# A nanobody against a DUF6966 domain-containing protein

A methionine flanked by glycines marks the binding site on this target, a DUF6966 domain-containing protein. It lies in a loop, and several nanobody side chains gather around it. The neighbouring helices present tryptophans and positively charged residues.

Target sequence: MYIEKLEELIALLRKAEADNWAEWFNLAKQYYIDGKYEKSYRKVLGAYGGMGNFNDVYWRLPEHDEKRHDFLKSEVWKIAKKALESY

Starting nanobody: QVQLQESGGGLVQPGGSLRLSCAASGFLRDEDILSWVRQAPGEGREWVSSIDVEGTFKFYAKSVKGRFTIARDNVKNTLYLLMDSLKSDDTAVYYCAKKELTRDGWSYSWGQGTQVTVSS

Predicted structure:
Amino acid sequence: MYIEKLEELIALLRKAEADNWAEWFNLAKQYYIDGKYEKSYRKVLGAYGGMGNFNDVYWRLPEHDEKRHDFLKSEVWKIAKKALESY
Amino acid sequence: QVQLQESGGGLVQPGGSLRLSCAASGFLRDEDILSWVRQAPGEGREWVSSIDVEGTFKFYAKSVKGRFTIARDNVKNTLYLLMDSLKSDDTAVYYCAKKELTRDGWSYSWGQGTQVTVSS
């Protein structure tokens, strides 16, 4: 679920030509695959908030992809934040 | 706590270059983001550029992409902004800032700023 949502988010970021953020989330995915779960979740959450976060990136997606991106952005945040509460 | 101190501002002609420095002290995590933010007279703050602690991911506002370069020296714990092809609308106070994740959300630390003036 977390990995699947990360993979879909990464694909949308690459479709939007936001490759630097796609690589950020790809590194977070790799941390998880390597068993570094807390590091993965903290890396994901590092992309959120203000001041040059990935929310400030201009998106060039069709309307349905924008809605899917908004959903995945929210879901990935929720999963990572909930998981960090157990640490 | 991280303490941030900017330097390197000054007066420069259009087309000129400057290098800004930000000395950072304190603990930095892998997910922390270091940024340059500017504020022109009578304007709100405008994000300019960001870099992760390791220097792997670099981000630029559209207005500066291709002209400004962000870099970090991990040994000296110093953030840089290399500004080329400066224009009059780059005139602003430039701040370095740190974004970090805390239990209560994101926390921001700010330097005191350094003035950059681009004037013919």

All structures here are computer models, and all binding effects are predicted from them rather than measured. Residues are numbered sequentially along each chain, not by an antibody scheme. Each round makes one mutation in the reference, the best binder so far, and only improvements are carried forward.

## Round 1: glutamate 31 to lysine

Glu31, in the binder's first recognition loop (CDR1), forms a salt bridge with target Arg42. Relative to the reference, lysine is predicted to disfavor complex formation. No reliable structure emerges, but the charge reversal probably turns attraction into repulsion.

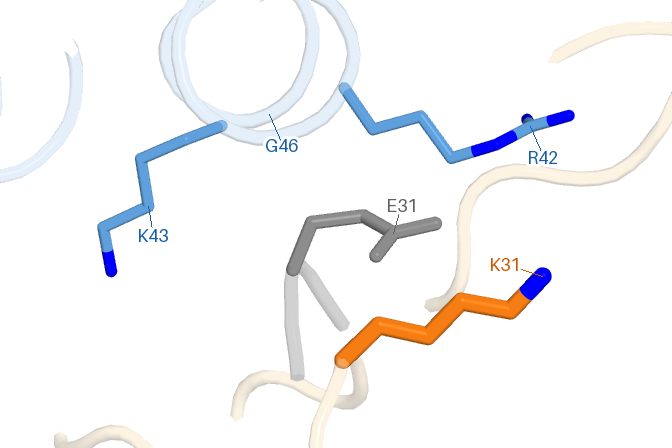
Glutamate 31 (gray) to lysine (orange), with target Arg42, Lys43 and Gly46 in blue. In every panel, a dashed line is a polar contact in that particular model; a bond that most other predictions lack is treated as absent in the text.

## Round 2: aspartate 30 to tyrosine

Asp30 of CDR1 makes a hydrogen bond to target Tyr31 and a salt bridge with Lys43. Computationally, the tyrosine variant binds comparably to the reference, and it is not kept. The ring rests against target Lys39, perhaps offsetting the lost polar bonds, while binder Ala97 loses contact with target Met51.

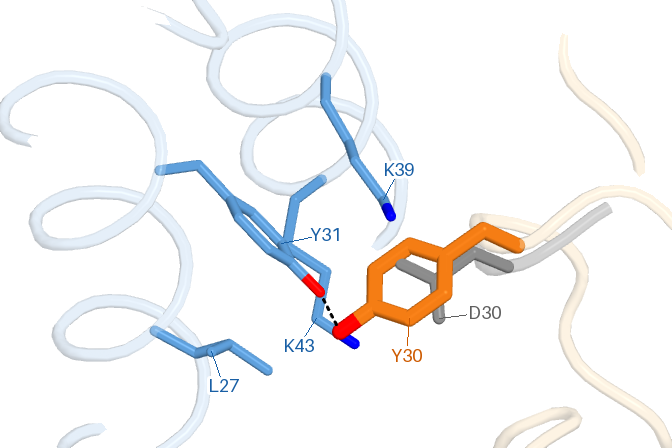
Aspartate 30 to tyrosine, with target Tyr31, Lys39 and Lys43.

## Round 3: phenylalanine 59 to proline

Phe59 of CDR2 lies against target Asn20 and Trp21. With proline, predicted binding is severely impaired. The complex cannot be modelled with confidence, but proline removes the aromatic ring and may also distort the backbone.

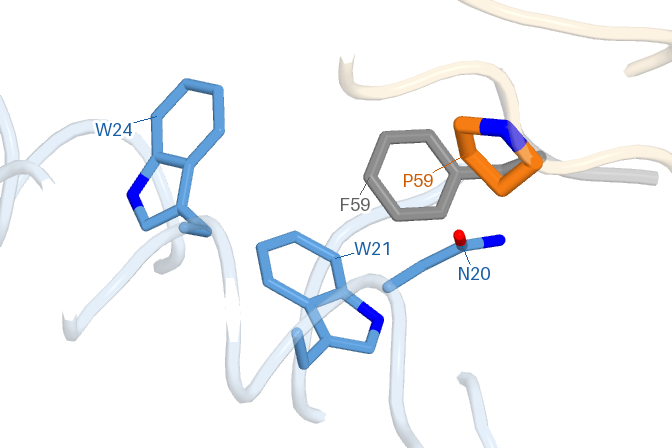
Phenylalanine 59 to proline, with target Asn20, Trp21 and Trp24.

## Round 4: serine 50 to isoleucine

Ser50 of CDR2 only grazes target Met51 and Gly52. With isoleucine, the binder is expected to grip the target worse. Its placement is uncertain, though a larger, branched side chain may crowd the target's loop.

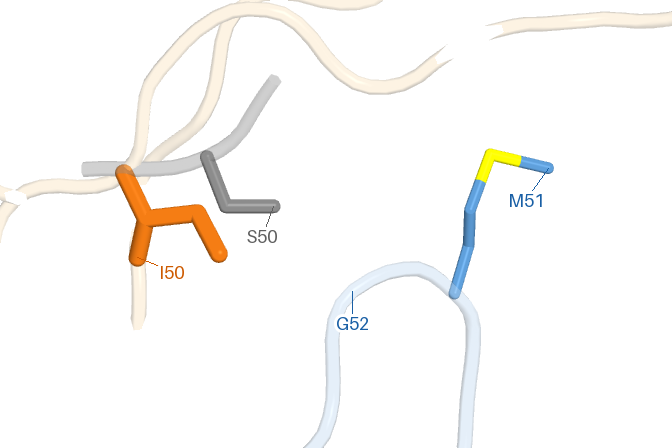
Serine 50 to isoleucine, with target Met51 and Gly52.

## Round 5: tyrosine 108 to asparagine

Tyr108 of CDR3 touches target Met51 and hydrogen-bonds to the Gly50 backbone. In the model, asparagine appears to impair binding. No dependable geometry results, but a short polar group is probably a poor partner for methionine.

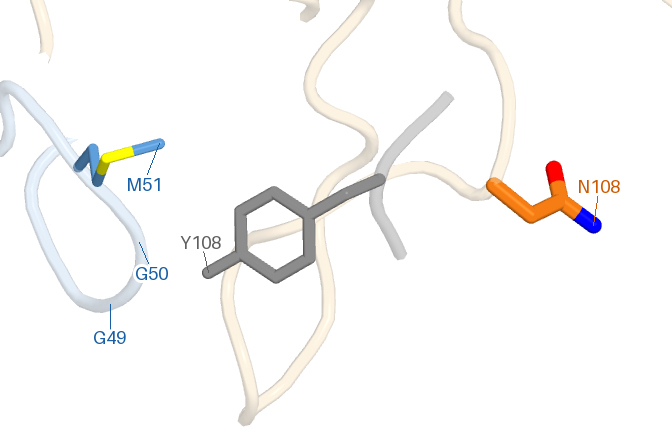
Tyrosine 108 to asparagine, with target Gly49, Gly50 and Met51.

## Round 6: leucine 101 to tyrosine

Leu101 of CDR3 makes a hydrophobic contact with target Leu45. Tyrosine is predicted to render the binder less sticky. The binding mode is unresolved, so a ring too large for the space is only a guess.

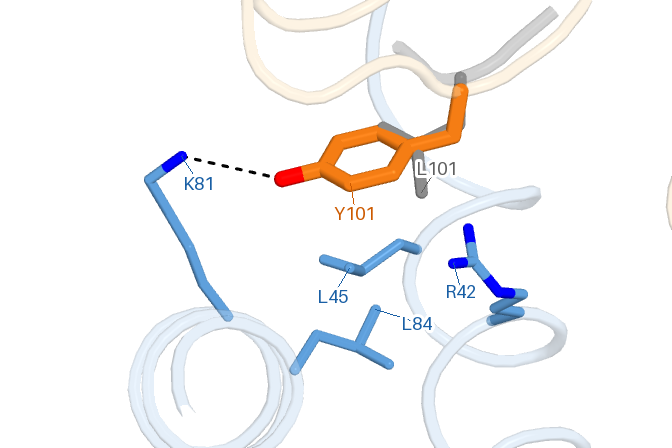
Leucine 101 to tyrosine, with target Arg42, Leu45, Lys81 and Leu84.

## Round 7: phenylalanine 59 to serine

Serine replaces the CDR2 ring that meets target Asn20 and Trp21. Relative to the reference, it seems to disfavor formation of the modelled complex. No trustworthy contacts are available, but serine is presumably too small and polar to cover the tryptophan.

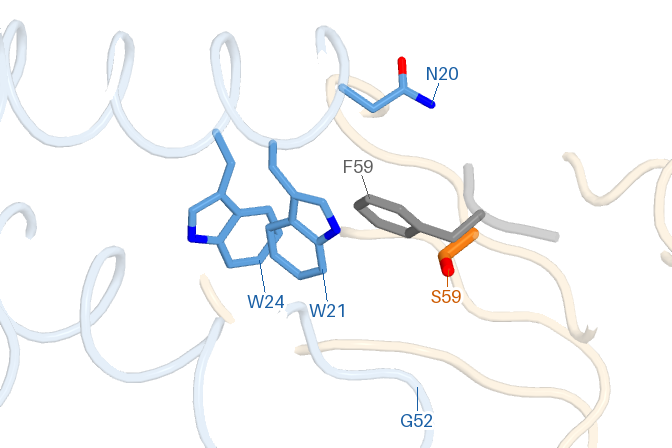
Phenylalanine 59 to serine, with target Asn20, Trp21 and Trp24.

## Round 8: tryptophan 106 to tyrosine

Trp106 of CDR3 contacts target Tyr48, Gly49 and Trp77 and hydrogen-bonds to the backbone at Leu45 and Tyr48. Computationally, the tyrosine variant binds more favorably than the reference and replaces it.

Tyr106 keeps the bond to target Leu45 and lies against Leu45, Tyr48 and Gly49. Binder Asp30 and Leu101 gain contacts with target Lys39 and Arg42 respectively. Binder Tyr108 shifts its hydrogen bond from target Gly50 to Gly49, and framework Val37 leaves target Met51. The smaller ring may let the whole interface settle better.

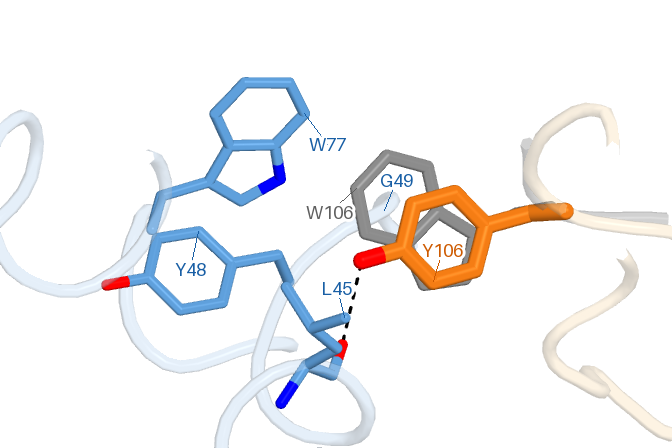
Tryptophan 106 to tyrosine, with target Leu45, Tyr48, Gly49 and Trp77.

## Round 9: isoleucine 33 to leucine

Ile33 of CDR1 leans on target Trp24. With leucine, predicted binding is improved, and this variant becomes the reference. Leu33 still meets that tryptophan, which gains binder Phe59 as a partner and loses binder Asp52. Framework Val37 returns to target Met51. Moving the side-chain branch outward may fit the flat indole ring better.

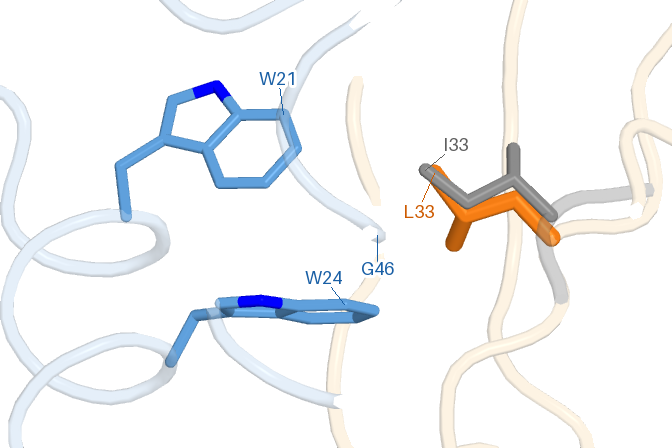
Isoleucine 33 to leucine, with target Trp21, Trp24 and Gly46.

## Round 10: tyrosine 108 to isoleucine

Tyr108 of CDR3 now touches target Met51 and bonds to the Gly49 backbone. With isoleucine, the binder is expected to grip about as well, so tyrosine stays. The methionine contact survives, while that hydrogen bond and a backbone bond between binder Leu101 and target Arg42 disappear. Together with the asparagine result, this suggests that hydrophobic bulk matters most here.

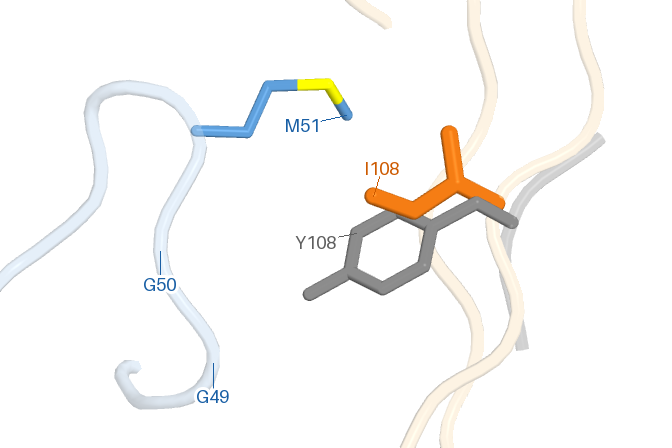
Tyrosine 108 to isoleucine, with target Gly49, Gly50 and Met51.

## Round 11: phenylalanine 57 to leucine

Phe57 of CDR2 covers target Glu23, Trp24 and Leu27. Leucine appears to improve computed binding and joins the reference.

Leu57 trades target Leu27 for Asn20 and keeps the other partners. Binder Asp52 replaces Phe59 against target Trp24. In CDR3, Lys99 exchanges packing against target Gly49 for a bond to its backbone, Tyr108 gains contact with target Gly50, and Ala97 leaves target Met51. The smaller side chain may seat the binder better along the helix.

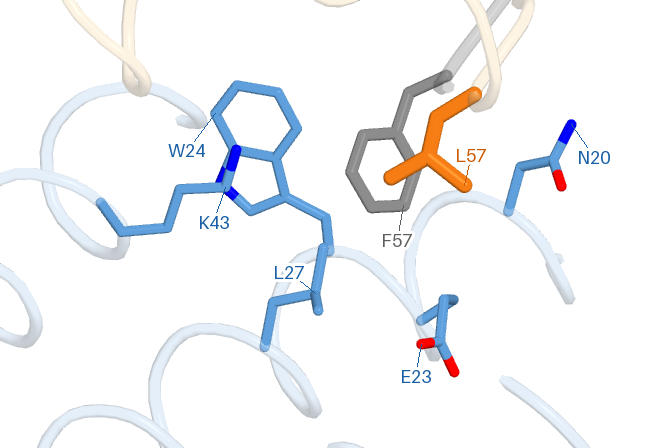
Phenylalanine 57 to leucine, with target Asn20, Glu23, Trp24 and Leu27.

## Round 12: phenylalanine 59 to threonine

Binder Phe59 still sits against target Asn20 and Trp21. With threonine, predicted binding is greatly impaired. Thr59 reaches only the tryptophan, and binder Leu57 shifts from target Glu23 to Trp21. Together they apparently cannot replace the ring's broad face.

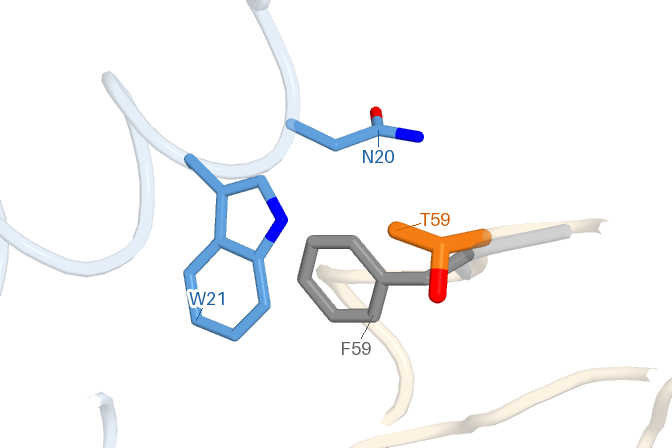
Phenylalanine 59 to threonine, with target Asn20 and Trp21.

## Round 13: phenylalanine 59 to glutamine

Glutamine puts a flexible amide where binder Phe59 meets target Asn20 and Trp21. The binder is predicted to become far less sticky. No convincing arrangement is found, but length alone seems a poor substitute for an aromatic surface.

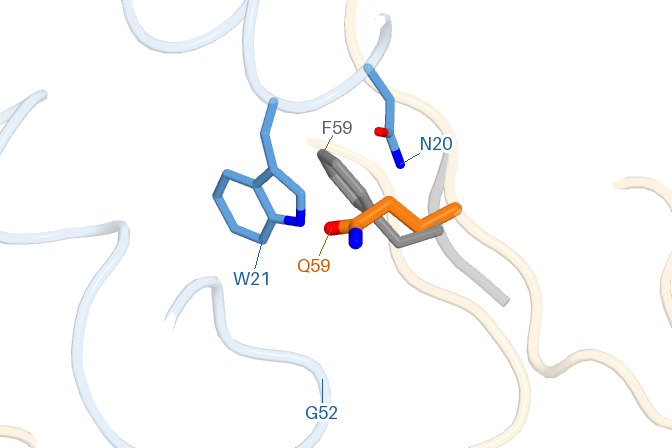
Phenylalanine 59 to glutamine, with target Asn20, Trp21 and Gly52.

## Round 14: lysine 99 to arginine

Lys99 of CDR3 hydrogen-bonds to the target backbone at Gly46, Tyr48 and Gly49. Relative to the reference, arginine is predicted to disfavor complex formation. It touches and bonds to both glycines but loses the tyrosine, and binder Asp52 leaves target Trp24. Lysine's compact ammonium group probably fits the clustered carbonyls better than a flat guanidinium does.

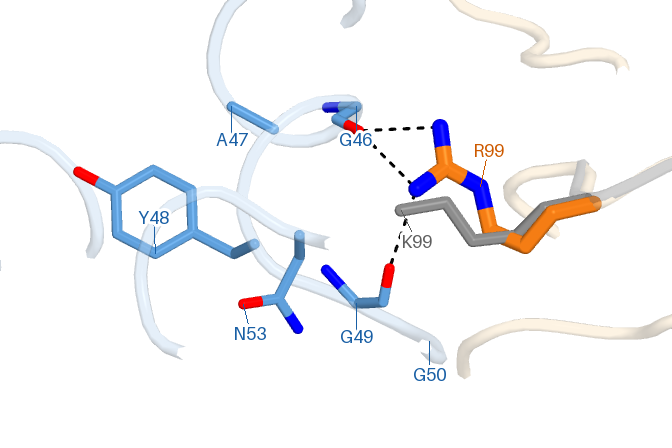
Lysine 99 to arginine, with target Gly46, Tyr48 and Gly49.

## Round 15: glutamate 31 to tyrosine

Binder Glu31 lies against target Arg42 and Lys43, pairing its charge with the arginine. Computationally, the tyrosine variant binds less favorably than the reference. It touches both residues but forms no salt bridge, and binder Asp30 loses its own bridge to target Lys43. These losses seem to outweigh relief of the repulsion between binder Arg29 and target Arg42.

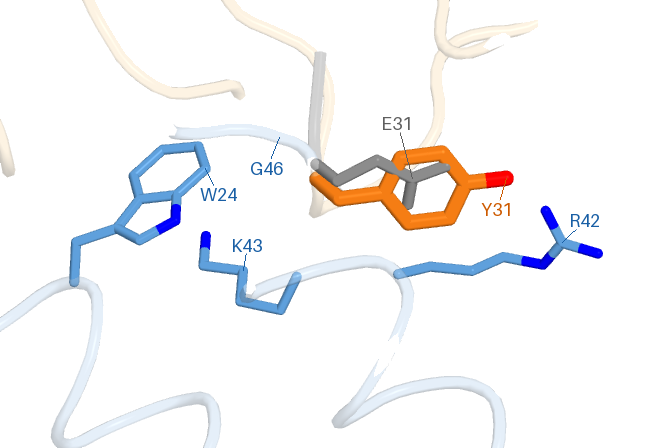
Glutamate 31 to tyrosine, with target Arg42 and Lys43.

## Round 16: aspartate 52 to glutamate

Asp52 of CDR2 abuts target Trp24. With glutamate, the binder is expected to grip worse. Glu52 keeps that contact and adds a salt bridge to target Lys43, so the contacts do not explain the loss.

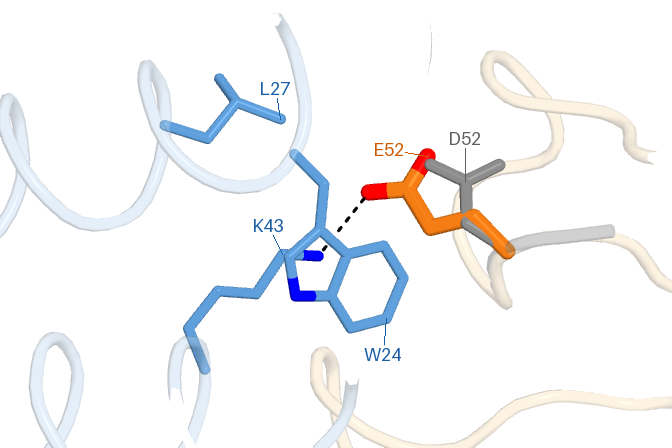
Aspartate 52 to glutamate, with target Trp24, Leu27 and Lys43.

## Round 17: glycine 105 to aspartate

Gly105 of CDR3 hardly reaches target Lys81. Aspartate appears to have little effect on computed binding and is not retained. Neighbouring binder Asp104 gains a backbone hydrogen bond with the lysine, but the new acid only brushes it, probably too loosely for useful charge pairing.

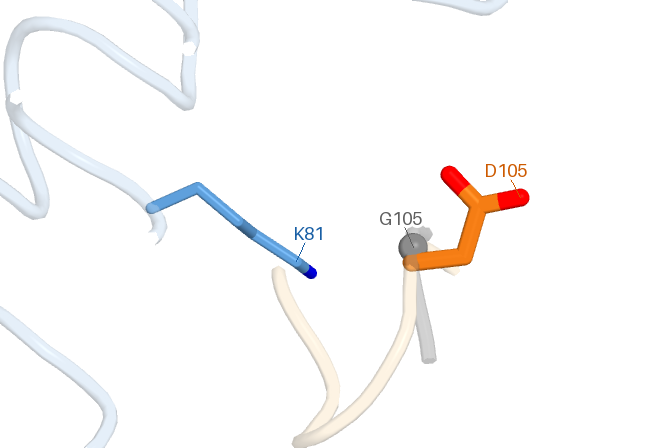
Glycine 105 to aspartate, with target Lys81.

## Round 18: tyrosine 106 to phenylalanine

In the current reference, Tyr106 lies over target Gly49 and Gly50 and bonds to the latter's backbone. Phenylalanine leaves the modelled binder about as sticky as before, so tyrosine stays. The ring contacts persist without the hydrogen bond, suggesting that the hydroxyl adds little.

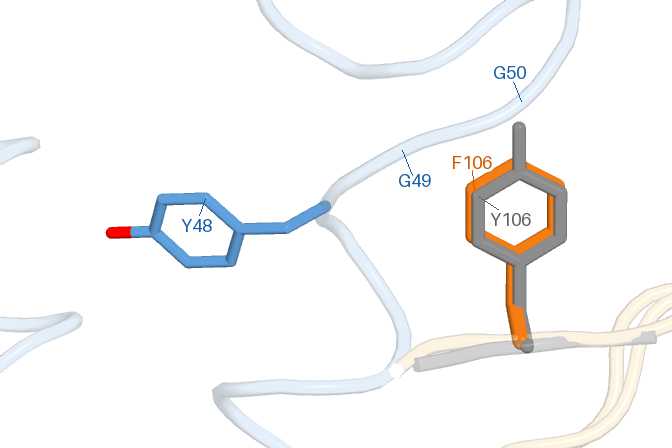
Tyrosine 106 to phenylalanine, with target Tyr48, Gly49 and Gly50.

## Round 19: glutamate 31 to serine

Serine replaces the CDR1 acid that pairs with target Arg42 and touches Lys43. Predicted binding is impaired. Ser31 meets only the arginine, without a salt bridge, and binder Asp30 loses target Lys39. As with lysine and tyrosine, the missing negative charge is the likely cause.

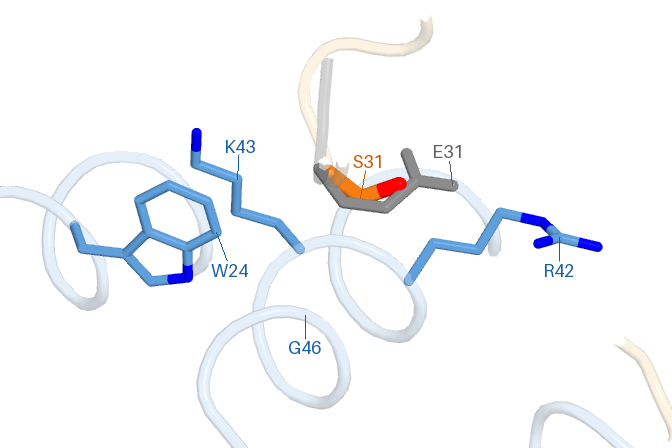
Glutamate 31 to serine, with target Arg42 and Lys43.

## The resulting design

The best design combines tryptophan 106 to tyrosine, isoleucine 33 to leucine and phenylalanine 57 to leucine. Its interface is modelled with confidence, and it is predicted to bind far better than the starting nanobody.

Final sequence: QVQLQESGGGLVQPGGSLRLSCAASGFLRDEDLLSWVRQAPGEGREWVSSIDVEGTLKFYAKSVKGRFTIARDNVKNTLYLLMDSLKSDDTAVYYCAKKELTRDGYSYSWGQGTQVTVSS

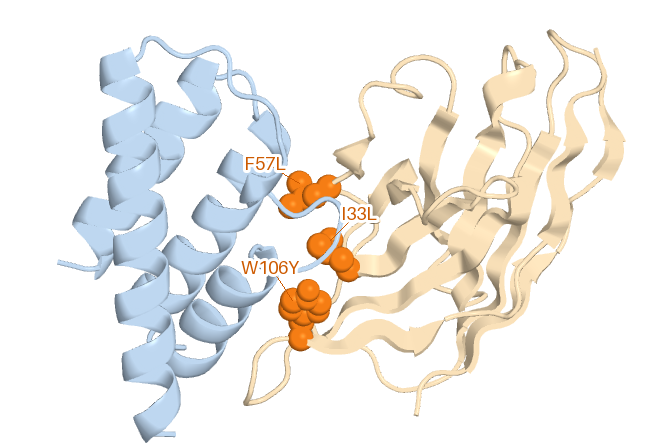
The final complex, with the target pale blue, the binder pale orange and the mutated side chains as orange spheres.

## What this target wants from a binder

The predictions favor a hydrophobic enclosure for target Met51, built from binder Val37, Trp47, Trp110 and a bulky residue at 108, either tyrosine or isoleucine. The adjoining glycine-rich backbone suits lysine at binder position 99 and a single aromatic ring at 106.

On the helices, the models favor phenylalanine at binder position 59 against target Trp21, where every replacement tried fares worse. They also favor binder leucines at 33 and 57 against target Trp24, and at 101 against target Leu45. Binder position 31 prefers glutamate opposite target Arg42, whereas position 30 tolerates tyrosine in place of its acid.

The predictions argue against added bulk at binder positions 50 and 101, and against a small polar residue at 108. They also caution against assuming that preserving charge is enough, since arginine at 99 and glutamate at 52 both weaken computed binding.